The surface of TsaE that this minibinder covers is a stretch of beta strand, flanked by loops and a short helical region. Valines, leucines and a phenylalanine make much of it greasy, and several aspartates line one side. TsaE is a bacterial protein that helps make the tRNA modification threonylcarbamoyladenosine.

The target sequence is: MVDKVILETPEDTMAFGRALGATLRAGDLVLLAGPLGAGKTTLTRGIADGMRVGGRVSSPTFVLARVHAAGPSGVPLIHVDAYRLGGDLTQLDDLDLDTDLESSAVVVEWGEDSADRLNEDHLVVRLSRHDDDTRTATLEPHGTWTARPLPVSPSRML

The binder, 63 residues long with two helices facing the target, starts as: MTKEIIALDLRVNIKMARFLAKELGEAIENGDSLERIRMLYDLLMNTEELIKFIFKEYVKASQ

Co-folded model of the target and the binder:
């Protein structure tokens, strides 16, 4: 079963991101799926805010990855955007990123179809946009995430 | 920012540059579209500029 969260405004997307970010630990992998304009970068800003990491969060449009300094938790954020790679992360396996990722929370935009290559234990957050400008976030836990409490509002479940 | 965080940033981006260089070489060898080849080239060059910036910070943190 997957959980759904209704996001009526961009501030709802930010607030959901903050709630999720507050729960992230070193080694966590979160994949953000959905079409352009669905709110993935806004959600990443929320996540970064909830983690209290340093630095400005924007789409890493011109590079693949940005690292944001840890806040009080000691957990840095690695933000990856696989859009320009067509979401194909398969060749990243060769780079031995596992050690670097174990000390960080990782948020990947556009990599959900290759996520197992990085970590079979991951969360996919799938954003969809509706005709009335609301968004729905569908939470798709994998591996150990299936036993992990997720930051959902019961009043907003579908 | 601590030297450990700057080193992480440097390592991640060096690994990304390695990946992009490999992808670019393969794209040329496979005869991929010029649009894809240009995109990989631009990503690689931008990543190298970022590495240059981070490396200057790494040197400062090592002094």
């Amino acid at each position: 079963m997957v959980d759904k969260v209704i996001l009526e405004t961009p501030e709802d997307t930010m607030a959901f991101g903050r709630a999720l970010g507050a729960t992230l630990r070193a080694g966590d992998l979160v994949l953000l799926a959905g079409p352009l304009g669905a709110g993935k970068t806004t959600l990443t800003r929320g996540i970064a805010d909830g983690m209290r990491v340093g630095g400005r969060v924007s789409s890493p449009t011109f590079v693949l990855a940005r690292v944001h300094a840890a806040g009080p938790s000691g957990v840095p954020l690695i933000h990856v955007d696989a859009y320009r790679l067509g979401g194909d992360l398969t060749q990243l396996d060769d780079l031995d990123l596992d050690t670097d990722l174990e000390s960080s929370a990782v948020v990947v935009e556009w990599g959900e179809d290759s996520a197992d290559r990085l970590n079979e234990d991951h969360l996919v957050v799938r954003l969809s946009r509706h005709d009335d400008d609301t968004r729905t976030a569908t939470l798709e836990p994998h591996g150990t995430w299936t036993a992990r409490p997720l930051p959902v509002s019961p009043s907003r479940m579908l | 920012m601590t030297k450990e965080i700057i080193a992480l940033d440097l390592r991640v981006n060096i690994k990304m540059a390695r990946f992009l260089a490999k992808e670019l070489g393969e794209a040329i060898e496979n005869g991929d579209s010029l649009e894809r080849i240009r995109m990989l080239y631009d990503l690689l060059m931008n990543t190298e500029e970022l590495i240059k910036f981070i490396f200057k910070e790494y040197v400062k943190a090592s002094q």

Every statement about binding here comes from a prediction of the interface, so structures and outcomes alike are computed, not measured. Each candidate is made from the best design so far, the current lead, and compared with it. Three-letter residue names belong to the target unless marked as the binder's.

The first candidate changes lysine 15 to glycine, arginine 18 to lysine and asparagine 46 to tryptophan, and predicted binding is about unchanged. Glycine gives up a salt bridge with Asp100 and a hydrogen bond to the Asp96 backbone, while tryptophan rests on Phe62 without the asparagine's backbone hydrogen bond. The contacts do not explain why these losses cost so little. The starting design remains the lead.

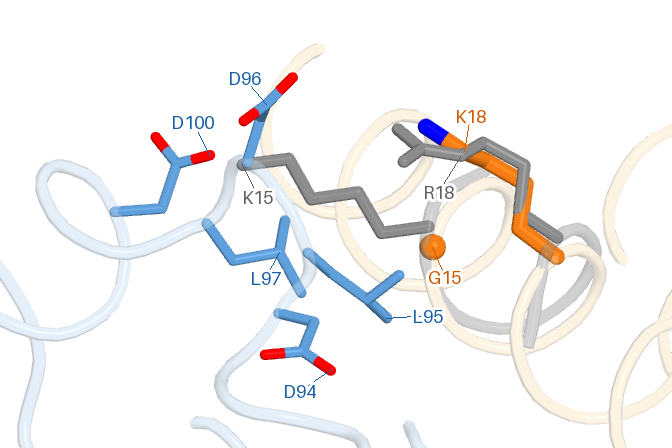
Lysine 15 to glycine and arginine 18 to lysine near Leu95, Asp96 and Asp100, with old side chains gray, new ones orange and target residues blue. Only one of the repeated predictions is pictured each time, with dashes for its possible hydrogen bonds; the text follows the consensus of the predictions, so the two can differ.

Changing asparagine 13 to glutamine, in the first helix, is expected to enhance affinity. The asparagine only grazes Ala65, whereas glutamine forms a hydrogen bond with that strand residue's backbone. One extra methylene probably brings the amide within reach, and this candidate becomes the current lead.

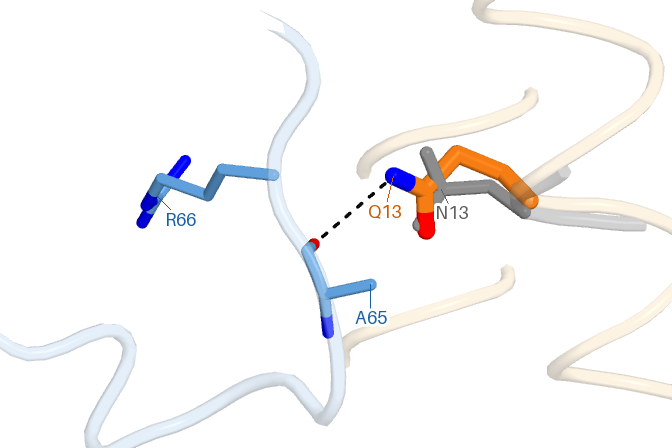
Asparagine 13 to glutamine beside the target's Ala65 and Arg66.

With leucine 8 to phenylalanine, arginine 11 to histidine and asparagine 46 to serine, the design ranks about level with the lead. Phenylalanine keeps Val67 and trades Pro76 and Asp100 for Ile78, histidine loses the salt bridge to Asp100, and serine preserves the hydrogen bond to the Phe62 backbone. Gains and losses may cancel, and none of the three is kept.

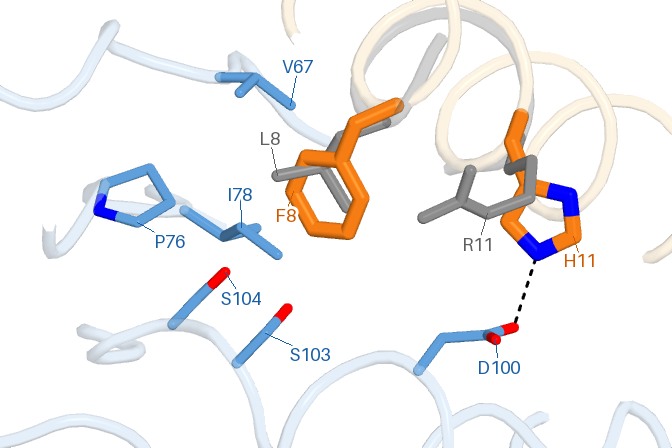
Leucine 8 to phenylalanine and arginine 11 to histidine, with Val67, Pro76, Ile78 and Asp100.

A candidate combining aspartate 9 to serine, glutamine 13 to glutamate and leucine 43 to alanine scores far below the lead. The old residues touch Val67, bond to the Ala65 backbone and lie against Phe62, Val63 and Arg84, respectively. The variant cannot be placed reliably on the target, so there are no new contacts to compare. A charge beside the strand or lost bulk at position 43 could each contribute.

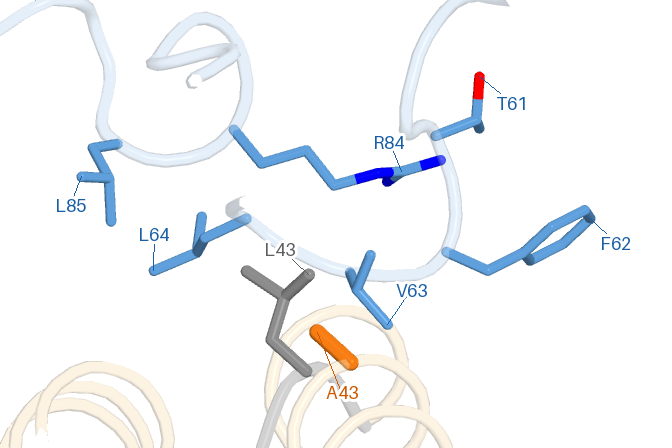
Leucine 43 to alanine near Phe62, Val63 and Arg84.

On its own, valine 12 to arginine is expected to make a much weaker binder. The valine sits against Val67 and Ile78, two nonpolar strand residues, and with arginine the prediction finds no trustworthy binding arrangement. A long, charged side chain probably has neither room nor enough water in this spot.

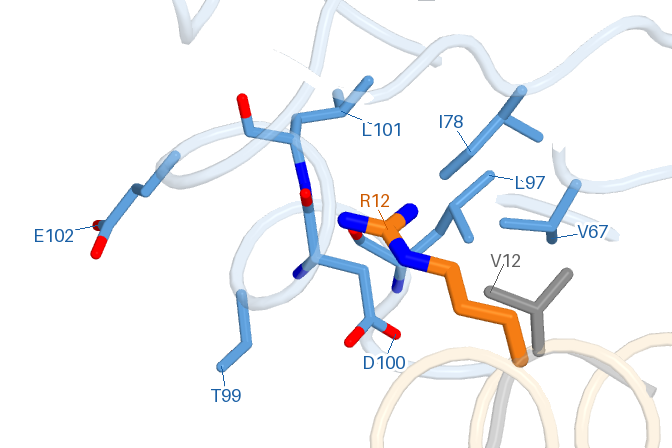
Valine 12 to arginine, laid onto the earlier design's pose, among Val67, Ile78, Leu97 and Asp100.

At the same position, valine 12 to phenylalanine ranks lower than the lead. The ring keeps Val67 and Ile78 and also reaches Ala65, Leu97 and Asp100. Nearby, however, the binder's Arg11 and Leu8 lose their hold on Asp100, and its Ile5 leaves Pro76. Even nonpolar bulk here seems to push neighboring residues off the target.

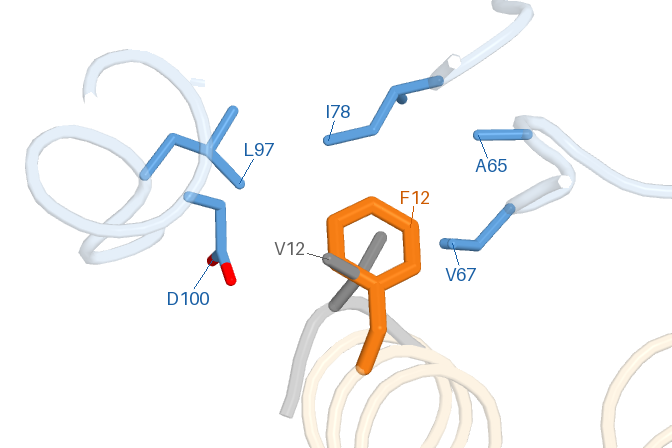
Valine 12 to phenylalanine with Ala65, Val67, Ile78, Leu97 and Asp100.

Next comes phenylalanine 19 to glutamate, and predicted binding is reduced. The ring lies among Leu64, Leu85, Gln91, Leu92 and Leu95. Glutamate retains only part of that packing and brings its negative charge close to Asp94. Poorer coverage of the leucines and charge repulsion are both plausible causes.

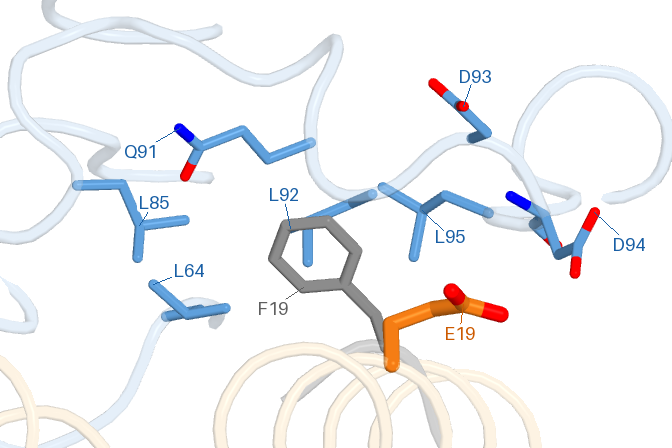
Phenylalanine 19 to glutamate amid Leu64, Leu85, Leu92, Asp94 and Leu95.

Pairing aspartate 9 to glutamate with leucine 50 to proline is expected to reduce affinity. The local contacts look favorable: glutamate adds a hydrogen bond to the Val67 backbone, and proline settles on Val63, which the leucine only brushes. But proline tends to disrupt helices, and the binder's Lys15 and Arg18 both lose packing against Leu95. Strain in the second helix is a reasonable guess, though the two substitutions are not separated.

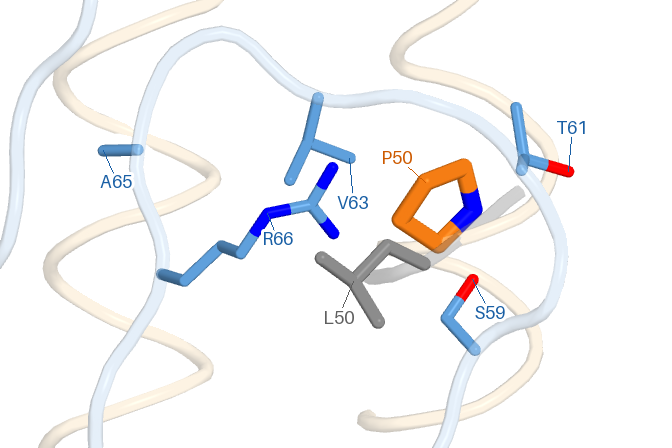
Leucine 50 to proline near Val63, Ala65 and Arg66.

Methionine 1 to tryptophan, together with lysine 15 to isoleucine, leaves predicted binding essentially unchanged. At the binder's tip, tryptophan extends the contact with Ala69 to Arg56, Val67 and His68. Isoleucine stays against Leu95 and Leu97 but cannot make the lysine's polar links to Asp96 and Asp100. One change may offset the other, and neither is carried forward.

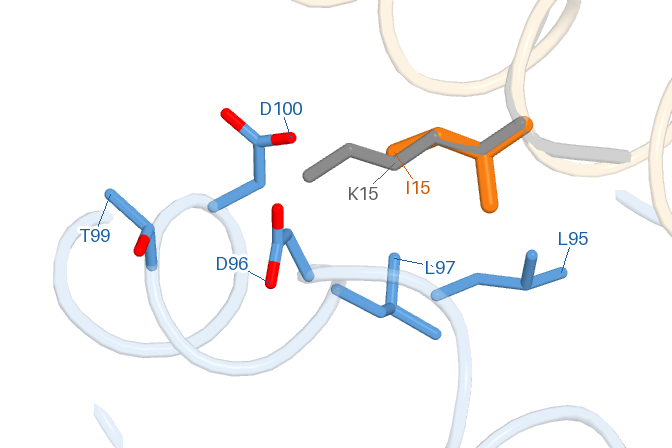
Lysine 15 to isoleucine beside Leu95, Asp96, Leu97 and Asp100.

In the second helix, leucine 43 to isoleucine scores above the lead. Leucine touches Phe62, Val63 and Arg84, while isoleucine keeps only Arg84 in this model, so the contacts do not explain the gain. The differently branched side chain may simply fit better beside these loops. It joins the binder's Gln13 in the current lead.

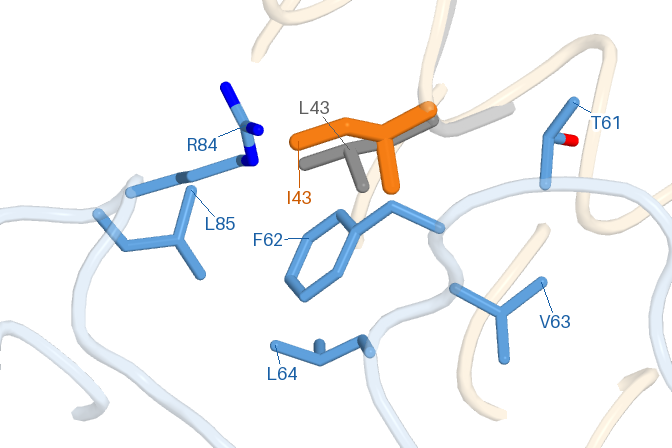
Leucine 43 to isoleucine with the target's Phe62, Val63 and Arg84.

The candidate carrying isoleucine 5 to phenylalanine and asparagine 46 to glutamate ranks about the same as the lead. Phenylalanine keeps Ala69 and exchanges Pro76 for Val67 and His68. Glutamate still lies on Phe62 but loses the backbone hydrogen bond and the contact with Thr61. With no net predicted benefit, both are set aside.

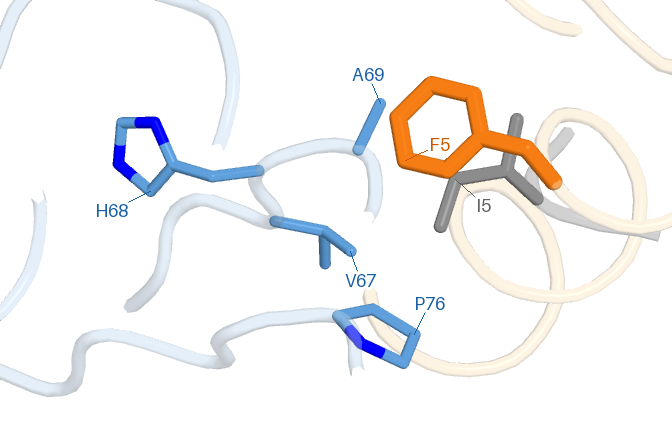
Isoleucine 5 to phenylalanine near Val67, His68, Ala69 and Pro76.

When aspartate 9 to leucine, lysine 22 to methionine and phenylalanine 53 to tryptophan come together, predicted binding is sharply reduced. In the lead, the aspartate touches Val67, the lysine forms a salt bridge with Asp94, and the phenylalanine has no consistent partner. The variant yields no dependable model of the complex. Methionine cannot supply that salt bridge, but any of the three could be responsible.

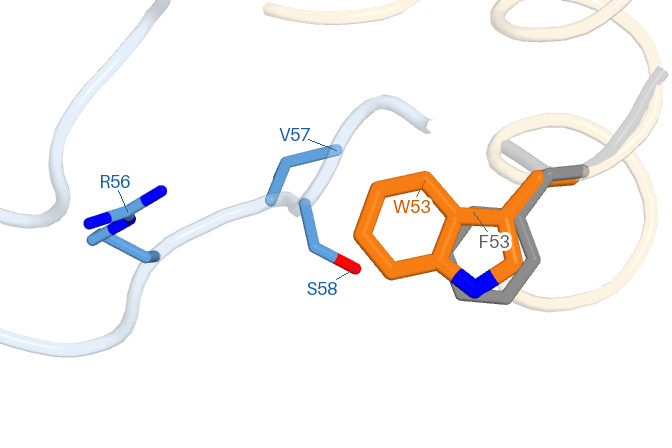
Phenylalanine 53 to tryptophan, laid onto the earlier design's pose, near Arg56, Val57 and Ser58.

Isoleucine 54 to leucine alone scores about even with the lead. Neither side chain makes lasting contact with the target, which fits a neutral swap between similar residues. The lead stays as it is.

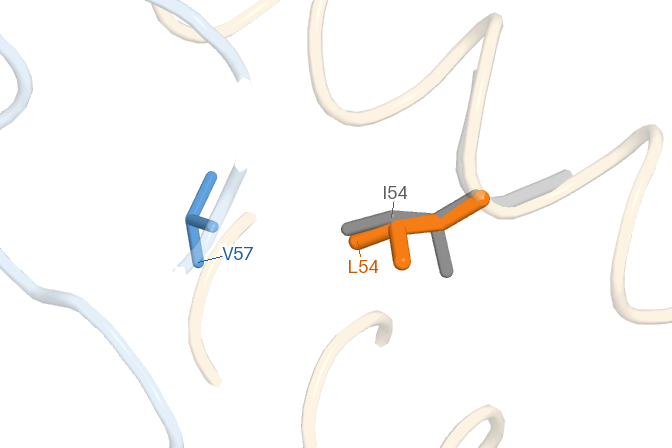
Isoleucine 54 to leucine, shown with Val57.

Another candidate changes isoleucine 5 to tryptophan, aspartate 9 to asparagine and arginine 18 to phenylalanine, and it is expected to be a stronger binder. Tryptophan leaves Pro76, spreads over Gly55, Arg56 and Ala69, and forms a hydrogen bond with the Val67 backbone. Asparagine touches Val67 as aspartate does, and phenylalanine has less contact with Leu95 than arginine. Elsewhere, the binder's Leu50 gains Val57. The indole, which offers both a broad face and a hydrogen bond donor, is a plausible contributor, though it is not tested alone. All three substitutions enter the lead.

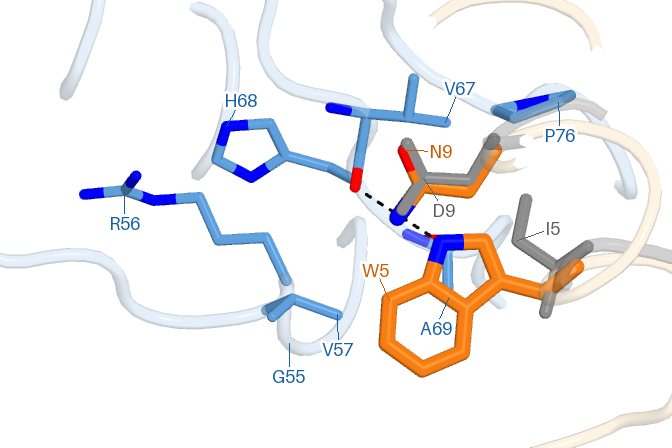
Isoleucine 5 to tryptophan and aspartate 9 to asparagine, with Gly55, Arg56, Val67 and Ala69.

Combining tryptophan 5 to isoleucine, glutamate 23 to glutamine and isoleucine 43 to leucine gives a design that ranks lower. Position 5 loses Gly55, Arg56 and its backbone hydrogen bond, and the binder's Leu50 and Phe53 both come away from Val57. Glutamine gains a hydrogen bond to Gln91, and leucine trades Phe62 for Val63 and Leu85, apparently without compensating. Two adopted substitutions are undone at once, so the cost may be shared.

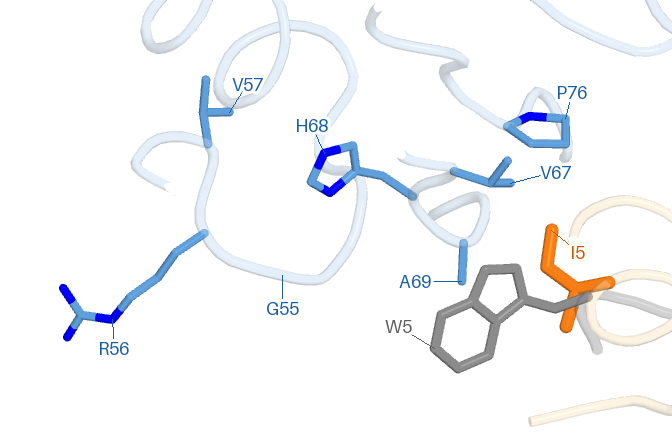
Tryptophan 5 to isoleucine near Gly55, Arg56, Val67, Ala69 and Pro76.

With phenylalanine 18 to arginine and isoleucine 54 to leucine, predicted binding is improved. The phenylalanine merely skims Leu95, while the restored arginine forms a salt bridge with Asp96, and the binder's Lys15 gains a hydrogen bond to Thr99. Position 54 hardly reaches Val57 either way. Since that swap is neutral by itself in an earlier lead, arginine is the likelier cause. Both are carried forward.

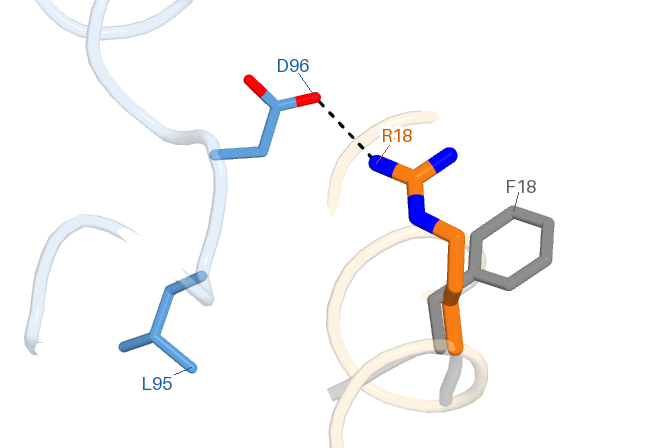
Phenylalanine 18 to arginine beside Leu95 and Asp96.

Tryptophan 5 to aspartate, arginine 36 to tyrosine and isoleucine 43 to leucine are together expected to make a weaker binder. Aspartate keeps only Ala69, giving up Arg56, Val57 and the bond to the Val67 backbone. Tyrosine loses the arginine's faint contact with Leu85. Leucine adds Val63 and Arg84, although its wider reach brings no advantage in the earlier direct comparison with isoleucine.

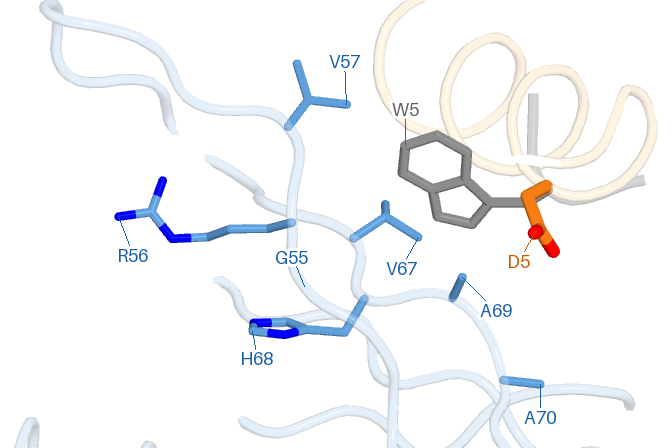
Tryptophan 5 to aspartate with Arg56, Val57, Val67 and Ala69.

A related candidate, with tryptophan 5 to glutamate, isoleucine 43 to leucine and leucine 50 to histidine, ranks far lower than the lead. Positions 5 and 43 change contacts just as in the previous candidate. In addition, histidine fails to replace the leucine on Val57, and the binder's Phe53 loses that residue too. Stripping both helices from Val57 may explain the size of the drop.

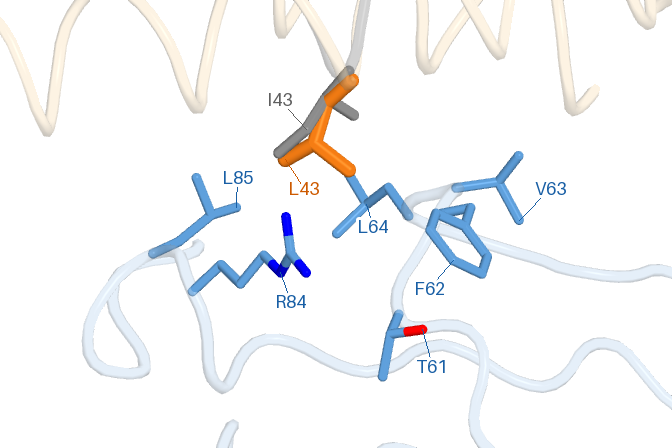
Isoleucine 43 to leucine near Phe62, Val63 and Arg84.

Changing arginine 18 to asparagine, asparagine 46 to valine and threonine 47 to methionine is expected to reduce affinity. The salt bridge with Asp96 disappears, and valine, which has no polar side-chain group, loses the hydrogen bond to the Phe62 backbone. Position 47 just shifts a glancing contact from Val63 to Leu64. The lost polar links may matter together, although earlier candidates drop the Phe62 bond with no net penalty.

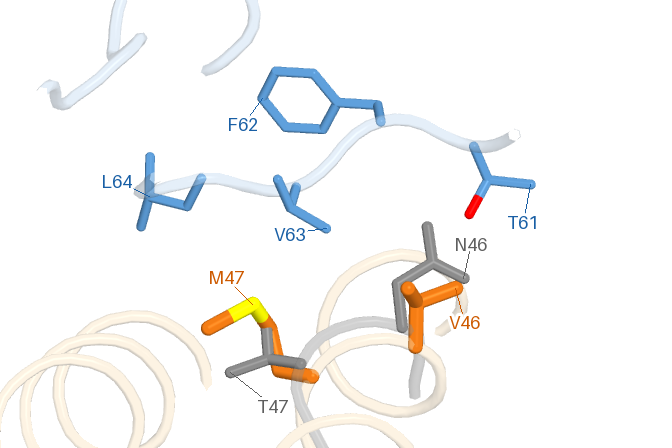
Asparagine 46 to valine and threonine 47 to methionine along Thr61, Phe62, Val63 and Leu64.

The best design overall is therefore the lead formed by phenylalanine 18 to arginine and isoleucine 54 to leucine, and it ranks far higher than the start. It differs from the start at the binder's Trp5, Asn9, Gln13, Ile43 and Leu54, and its interface is predicted with confidence.

Its sequence is: MTKEWIALNLRVQIKMARFLAKELGEAIENGDSLERIRMLYDILMNTEELIKFLFKEYVKASQ

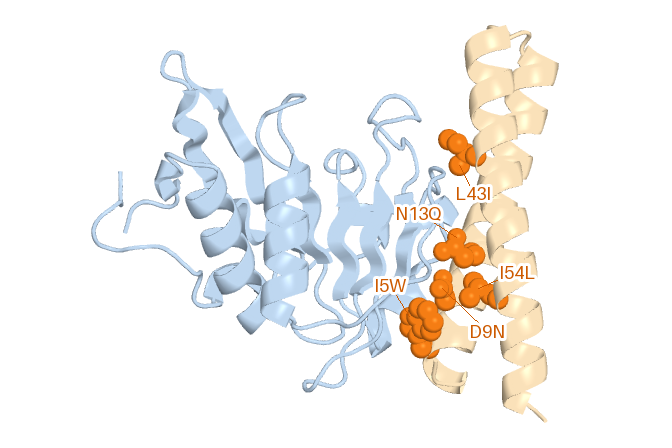
The whole final complex, with the target pale blue, the binder pale orange and the side chains that differ from the start as orange spheres.

Against this surface, the predictions favor a first helix that lays nonpolar side chains along the target's strand and leucine patch. The binder's Leu8 and compact Val12 cover Val67, and its Met16 and Phe19 cover Leu64 and Leu95. Hydrogen bonds to the target's backbone accompany this packing, from glutamine at position 13 to Ala65 and from a broad tryptophan at position 5 to Val67. Positive side chains at 11, 15, 18 and 22 meet Asp94, Asp96 and Asp100, with the best support for arginine at 18, while 11 and 15 appear more forgiving.

On the second helix, the predictions favor isoleucine at 43 beside Phe62 and nonpolar residues at 50 and 53 against Val57, while position 46 accepts several side chains. The clearest things to avoid are a large residue at 12, charged or not, and a negative charge at 19. Acidic residues at 5 or 13, proline or histidine at 50 and loss of the lysine at 22 also look unfavorable, though that evidence comes only from candidates with several substitutions.